Engineer: The target is a DUF4878 domain-containing protein from Thiorhodococcus drewsii: MMSRIKYGVVSLLMCGLTACSDGPADTAEQFLFELSHCNFENAKKLSTDLTGQMIDVMKMTGFPCDPNAEFEIVEKKIDGYQAVVSFREGTNKDSELQVIHLVKHDGVWKVNEQKR

The starting nanobody, numbered sequentially along its chain, is: QVQLQESGGGLVQAGGSLRLSCAASGSDFDIDLVTWYRQAPGKQREWVATMMGSIPMGYASSVEGRFTLSRDNAKNTVYLQMNSLKPEDTAVYYCNLYSDGVFYWGQGTQVTVSS

Predicted complex (target, then binder):
Amino acid sequence: MMSRIKYGVVSLLMCGLTACSDGPADTAEQFLFELSHCNFENAKKLSTDLTGQMIDVMKMTGFPCDPNAEFEIVEKKIDGYQAVVSFREGTNKDSELQVIHLVKHDGVWKVNEQKR
Amino acid sequence: QVQLQESGGGLVQAGGSLRLSCAASGSDFDIDLVTWYRQAPGKQREWVATMMGSIPMGYASSVEGRFTLSRDNAKNTVYLQMNSLKPEDTAVYYCNLYSDGVFYWGQGTQVTVSS
């Protein structure tokens, strides 16, 4: 299950930064890990209800899981109860940046990829 | 009614690039999922790539590393950037959008890659 545990190492190293306690990057990293491992119920628990419904639909599209996928959190931007986390797939610094959107509900950051 | 418009296809030499667009018309339409498919003449339609919200979820092995999904929320448009094109990529490309319980299909855009 945990053949690639990079978020633990990244979290330890990132604790030297002022944003060590910042939940949206942790949620995003865990979400990407769960999706890549086909742990769809765990990914839904990290998501809003509507994004969770999108995960159920996505499973029907032929989406392949890739438990060897690696993700690097690059940057986060927090604006009140909303956040955007930038990441790369893989360790190649030339890889294109991707984004994941989150909202904070009841003190918990959840992935929110349903616009509005 | 929501209408989909694929665009960006055309003729390109092998090694070239094209960017396909899938735009939805409709004031309250949000794109939840995007799936690109392609169909070459005489072949079955094949899955190419899927994007959930802003997250590219996966690519067919035949295009991985060469094709990239993205979106522009302000334009309510999703893109398929196709680099290092090969003659085998020649096909009609279709976008499929999922929004709030409903699937929408475009009419397709032709991509032709010459050797």
């Amino acid at each position: 299950m945990m053949s690639r545990i990079k978020y633990g190492v990244v979290s330890l190293l990132m604790c030297g930064l002022t944003a060590c306690s910042d939940g949206p990057a942790d949620t995003a990293e865990q979400f990407l890990f769960e999706l890549s491992h086909c742990n769809f119920e765990n990914a839904k628990k990290l998501s809003t209800d509507l994004t969770g419904q999108m995960i159920d639909v996505m499973k029907m599209t032929g989406f392949p899981c890739d438990p060897n996928a690696e993700f690097e959190i690059v940057e986060k931007k927090i604006d009140g109860y909303q956040a955007v986390v930038s990441f790369r797939e893989g360790t190649n610094k030339d890889s294109e940046l991707q984004v994941i959107h989150l909202v904070k509900h009841d003190g918990v950051w959840k992935v929110n990829e349903q616009k509005r | 009614q929501v209408q989909l418009q694929e665009s960006g296809g055309g003729l390109v030499q092998a090694g070239g690039s094209l960017r396909l667009s899938c735009a939805a018309s409709g004031s309250d339409f949000d794109i939840d999922l995007v799936t690109w498919y392609r169909q070459a003449p005489g072949k079955q339609r094949e899955w190419v790539a899927t994007m959930m919200g802003s997250i590219p979820m996966g690519y067919a092995s035949s295009v991985e590393g060469r094709f990239t999904l993205s979106r522009d929320n302000a334009k309510n448009t999703v893109y398929l950037q196709m680099n290092s094109l090969k003659p085998e990529d020649t096909a009609v490309y279709y976008c499929n959008l999922y929004s709030d319980g409903v699937f929408y299909w475009g009419q397709g855009t032709q991509v032709t890659v010459s050797s």

Analyst: All structures and binding effects here are model predictions, and experiments might show something different.

Engineer: What does D30→E do in the binder's CDR1?

Analyst: Predicted affinity is essentially unchanged, so the starting design remains the incumbent. Aspartate rests against target K115, while the longer glutamate only grazes K115 and R116. Binder Y37 gains a hydrogen bond to the backbone of target T61, without net benefit.

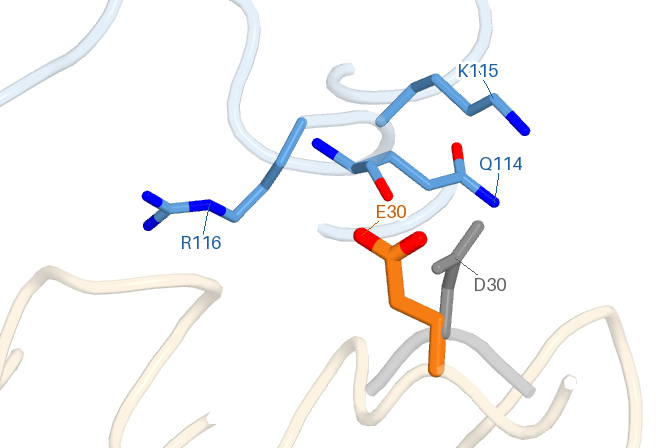
D30→E is shown near target Q114, K115 and R116, with the old side chain gray, the new one orange and target residues blue. The close-ups each come from a single predicted structure, whose polar contacts are dashed; a bond that most other predictions lack is treated as absent in the text.

Engineer: And P56→R, in CDR2?

Analyst: The modelled interface improves greatly, and this design becomes the incumbent. Proline simply lies against target Q98. Arginine keeps that contact, hydrogen-bonds to Q98 through its backbone and forms a salt bridge with target E96. Both its charge and its backbone NH, which proline lacks, plausibly help.

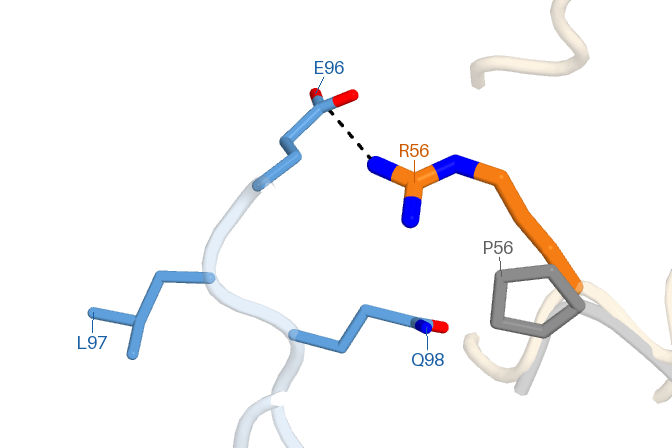
P56→R appears beside target E96, L97 and Q98.

Engineer: How does D32→Y fare in CDR1?

Analyst: The predicted effect is negative. Tyrosine keeps aspartate's contact with target M54 and also reaches Q114, but a small, charged side chain may suit this spot better than a bulky ring.

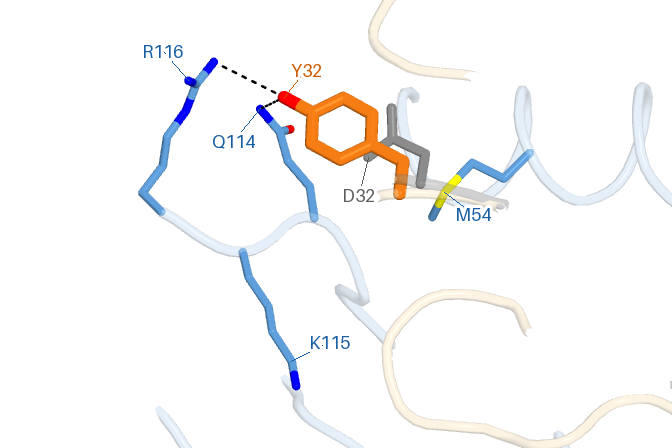
D32→Y is drawn with target M54, Q114, K115 and R116.

Engineer: What about D32→Y + T50→V + G53→R, across CDR1 and CDR2?

Analyst: Predicted affinity is much lower. Y32 hardly reaches target M54, and V50 trades threonine's hydrogen bond to target T61 for contact with F63. Where glycine only brushed the surface, R53 meets target H101 and E113 and bonds to the N112 backbone. Y32 is already unfavorable alone, but each replacement's share here is unclear.

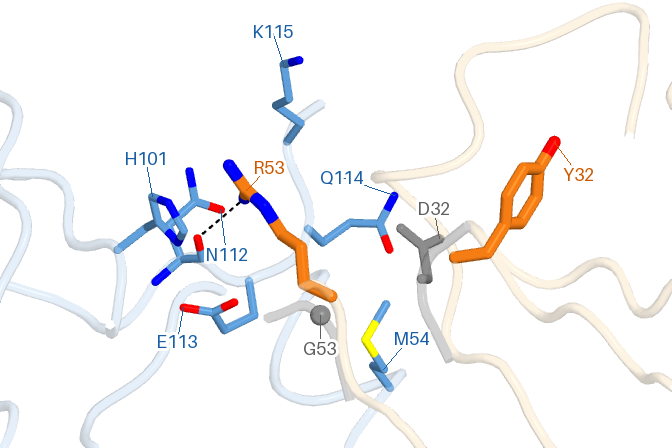
G53→R and D32→Y are shown with target M54, H101, N112 and E113.

Engineer: What happens with only G53→S?

Analyst: It is disfavored by the calculation. Serine hydrogen-bonds to target E113, but neighboring binder S54 loses its bond to the target V99 backbone and its own backbone bond to E113. Binder M52 also leaves target I55. Glycine may permit a loop shape that serves its neighbors better.

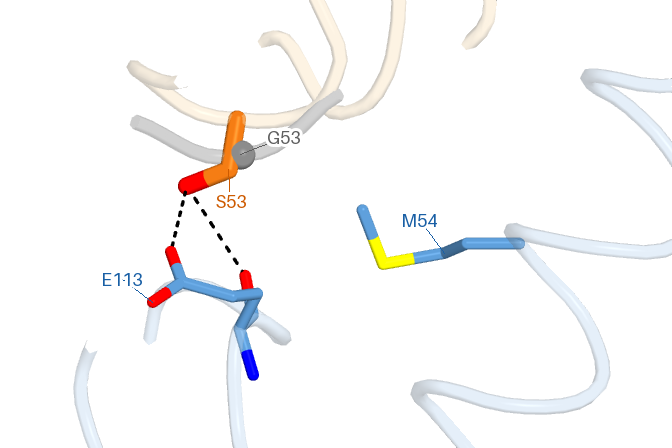
G53→S appears near target M54 and E113.

Engineer: Take T50→S + G53→D + Y98→L, which reaches into CDR3.

Analyst: The predicted effect is strongly negative. In the incumbent, T50 bonds to target T61, G53 skims target M54 and E113, and Y98 sits against target V57. The new design has no reliable placement on the target, so contacts cannot explain the result.

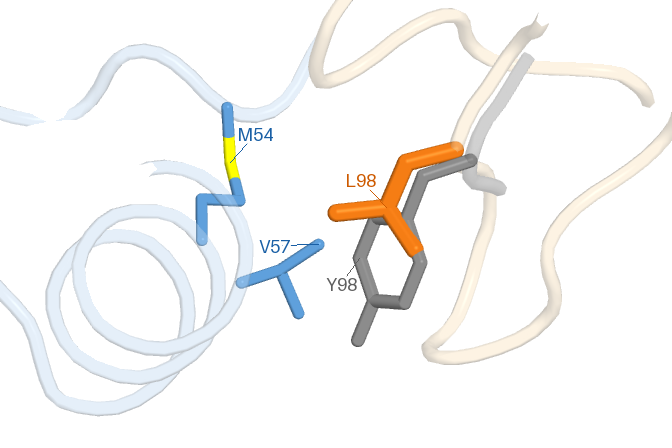
Y98→L is overlaid on the earlier design's pose beside target M54 and V57.

Engineer: What does S54→Y do in CDR2?

Analyst: It is predicted to diminish binding. The ring lies against target V99 and H101, and the backbone bond to target E113 survives, but serine's side-chain bonds to E113 and the V99 backbone disappear. The added packing apparently fails to repay those polar contacts.

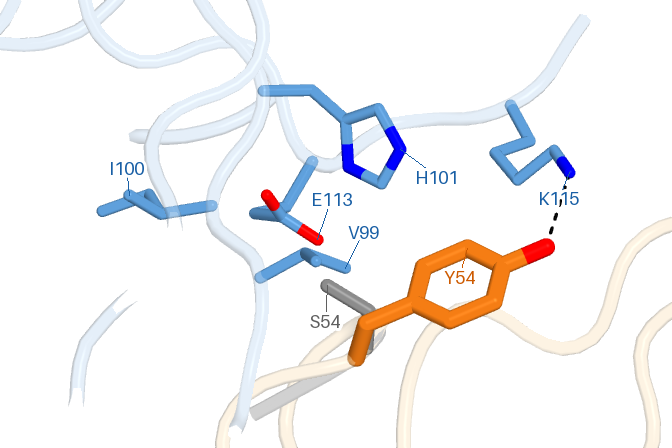
S54→Y is drawn with target V99, H101 and E113.

Engineer: And D32→E + T35→Q + M52→A, in CDR1 and CDR2?

Analyst: The modelled interface deteriorates. E32 leaves target M54 to hydrogen-bond with Q114, and Q35 bonds to target T61 where threonine only packed. A52 touches target M54 and M58 but lacks methionine's reach to F31 and I55. Losing that hydrophobic filling is a plausible cause, though it is not isolated.

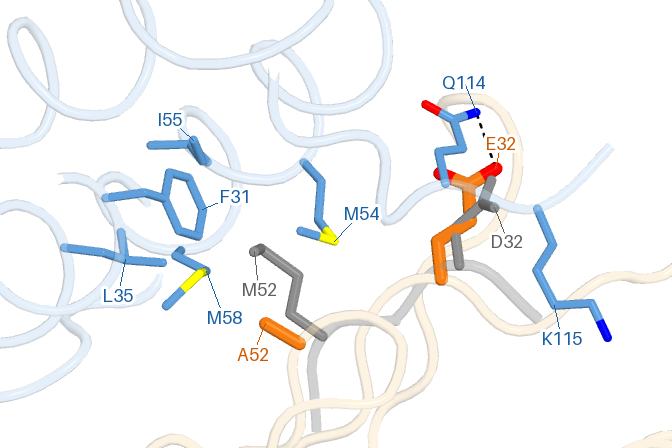
M52→A and D32→E are shown among target F31, M54, I55, M58 and Q114.

Engineer: How about F103→I, in CDR3?

Analyst: Predicted affinity is higher, and I103 joins R56 in the incumbent. Both side chains contact target V57, so the smaller one may help by letting the binder settle differently. Binder T50, M52 and I55 gain contacts with target F63, E113 and L32, respectively, while binder W47 leaves target T61 and G62, and binder M52 leaves target M54.

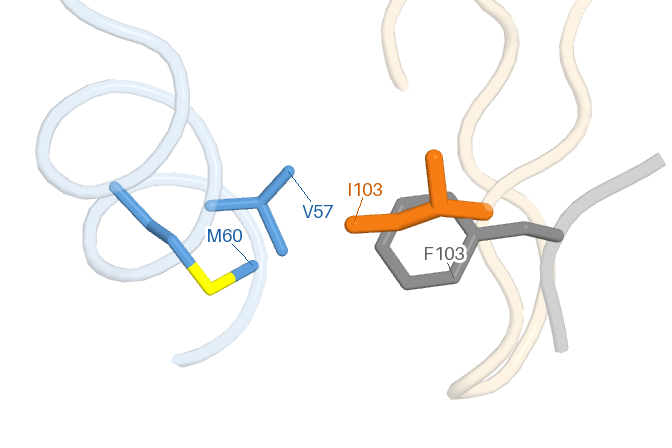
F103→I appears beside target V57 and M60.

Engineer: What comes of T50→S + G53→I + M57→L, all in CDR2?

Analyst: The calculation disfavors this design. S50 loses threonine's contact with target F63, and L57 touches target M58 and F63 but gives up L35 and S36. I53 presses against target M54, E113 and Q114, while binder D32 loses target Q114 and K115. Crowding at position 53 may contribute, alongside the lost packing.

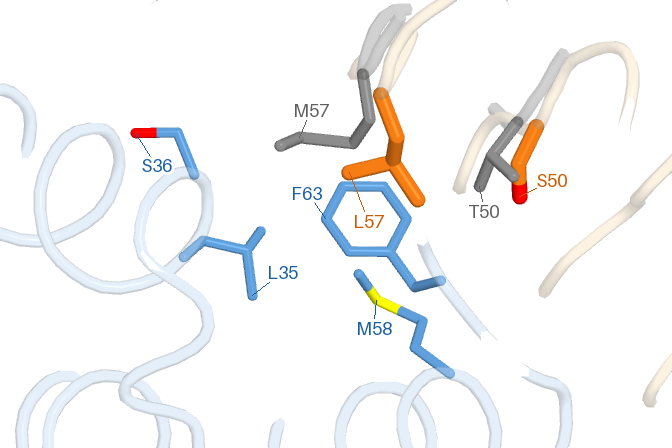
M57→L and T50→S are drawn with target L35, S36, M58 and F63.

Engineer: And G53→E by itself?

Analyst: Predicted affinity is lower. Glutamate adds backbone hydrogen bonds to target E113 and contact with K115. However, binder D32 again loses target Q114 and K115, and binder M52 loses target F31. As with serine, a side chain here seems to gain contacts at other residues' expense.

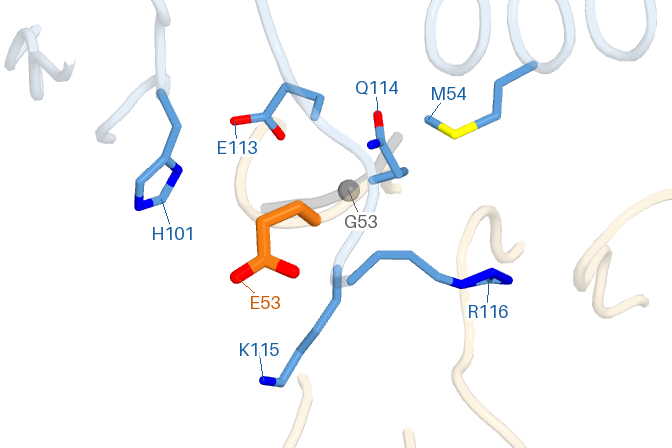
G53→E is shown near target M54, E113, Q114 and K115.

Engineer: What about I31→Q + Y98→F + I103→F, in CDR1 and CDR3?

Analyst: The modelled interface deteriorates sharply. Q31 just brushes target K115, where isoleucine had no stable contact. F98 retains target M54 and V57 and adds Q53, and F103 still meets target V57. Elsewhere, binder Y37 loses its bond to the target T61 backbone. Undoing the favorable I103 probably matters, but the other replacements may too.

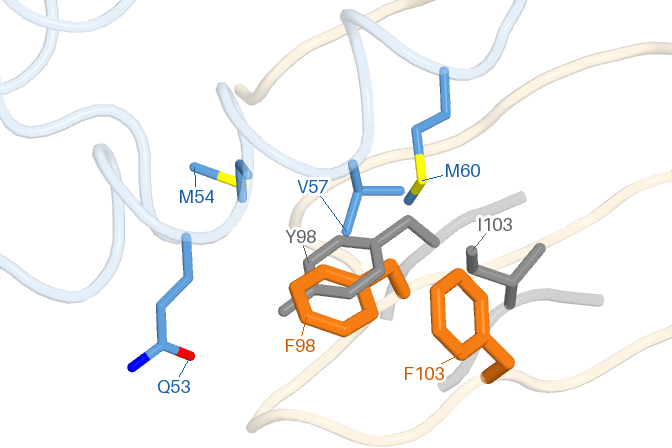
Y98→F and I103→F appear with target Q53, M54, V57 and M60.

Engineer: How does Y59→H fare in CDR2?

Analyst: The predicted effect is neutral, and the incumbent stays. Neither side chain holds a steady contact with the target, which probably explains the indifference, although binder I55 loses touch with target L32.

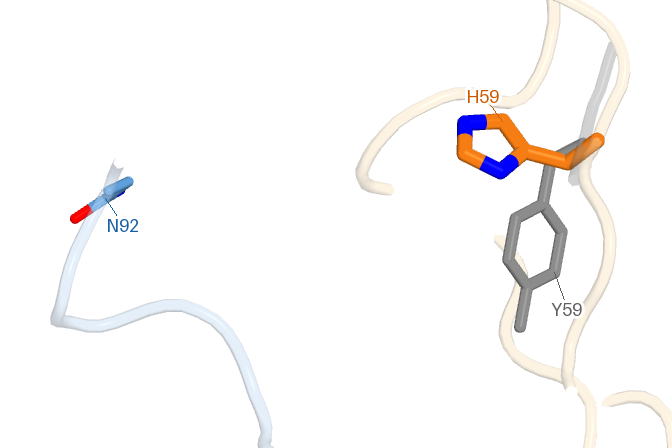
Y59→H is drawn with target N92.

Engineer: Consider D30→G + M52→F + S54→D, across CDR1 and CDR2.

Analyst: This design is predicted to boost binding and becomes the incumbent. G30 replaces aspartate's packing against target K115 with a backbone-to-backbone hydrogen bond. F52 keeps methionine's contacts with target F31, L35, M58 and E113 and adds T51, M54 and I55, suggesting a fuller fit in this largely hydrophobic patch. D54 exchanges serine's side-chain hydrogen bonds for a salt bridge with target K115, despite lying near the like-charged E113. Binder D100 also gains a salt bridge with target R116. This comparison alone cannot credit any one replacement.

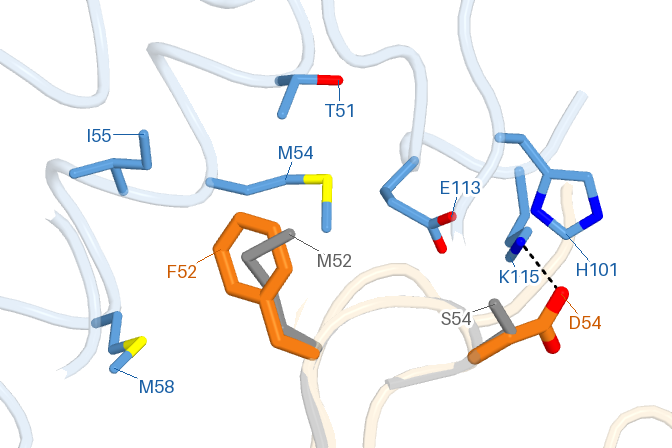
M52→F and S54→D are shown among target T51, M54, I55, M58, E113 and K115.

Engineer: What does I103→T do in CDR3?

Analyst: Predicted affinity stays about level, so I103 is kept. Threonine makes only glancing contact with target V57, while binder W47 gains target G62 and binder D54 bonds to target H101. These shifts may offset one another.

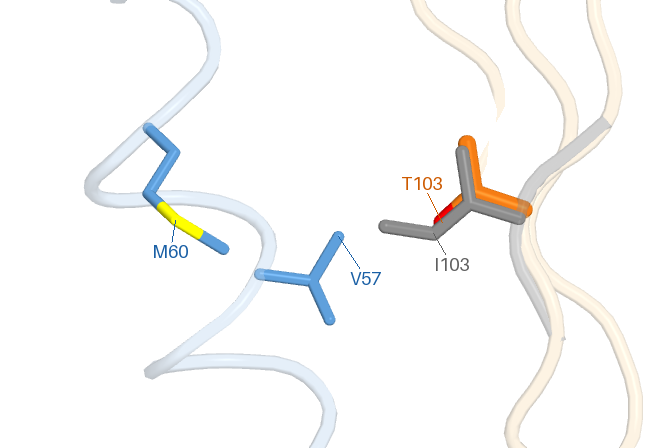
I103→T appears beside target V57 and M60.

Engineer: And D54→S, restoring the CDR2 serine?

Analyst: The calculation has no clear preference, and the incumbent keeps D54. Serine gives up the salt bridge with target K115, but hydrogen-bonds to K115 and E113 and avoids repelling E113. This suggests that the earlier combined gain comes from G30, F52 or both.

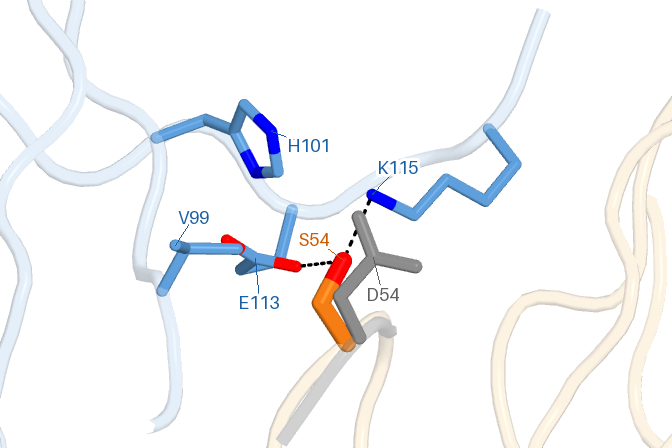
D54→S is drawn with target V99, H101, E113 and K115.

Engineer: What about D32→L in CDR1?

Analyst: The predicted effect is negative. Leucine still touches target M54 and Q114 but cannot make aspartate's hydrogen bond to the K115 backbone, and binder G30 loses its own bond to K115. Together with the tyrosine result, this suggests a need for a compact hydrogen-bond acceptor.

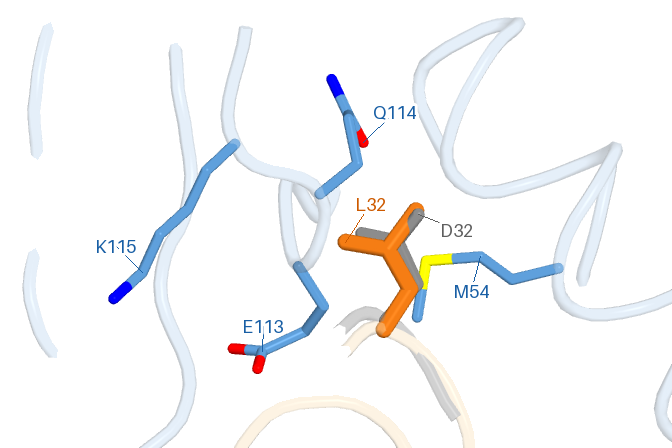
D32→L is shown near target M54, Q114 and K115.

Engineer: Which design is best overall?

Analyst: The incumbent, carrying D30→G + M52→F + S54→D + P56→R + F103→I, has much higher predicted affinity than the start and a confidently modelled interface. Its sequence is: QVQLQESGGGLVQAGGSLRLSCAASGSDFGIDLVTWYRQAPGKQREWVATMFGDIRMGYASSVEGRFTLSRDNAKNTVYLQMNSLKPEDTAVYYCNLYSDGVIYWGQGTQVTVSS

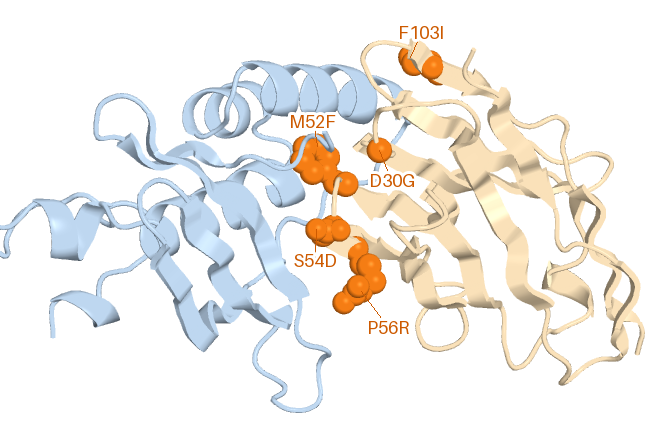
The whole final complex shows the target in pale blue and the binder in pale orange, with side chains that differ from the start as orange spheres.

Engineer: So what does this target want from a binder?

Analyst: The predictions favor a hydrophobic center supplied largely by CDR2. Binder F52 covers target F31, L35, M54, I55 and M58; binder I55 meets target L32, F87 and I100; and binder M57 meets target L35, M58 and F63. Binder L33, Y98 and I103 gather around target V57, with isoleucine preferred to phenylalanine at 103 and threonine tolerated. The binder's framework adds Y37 against target T61 and W47 against target F63 and P64.

Around that center, they favor well-placed polar groups. The clearest is binder R56, pairing with target E96 and Q98. Binder G30 and D32 hold the target K115 backbone, binder D100 pairs with target R116, and either aspartate or serine suits binder position 54.

They favor keeping binder G53, since every design that replaces it fares worse, and avoiding tyrosine or leucine at 32 and tyrosine at 54. At these positions, a larger side chain can touch more of the target and still lower predicted affinity.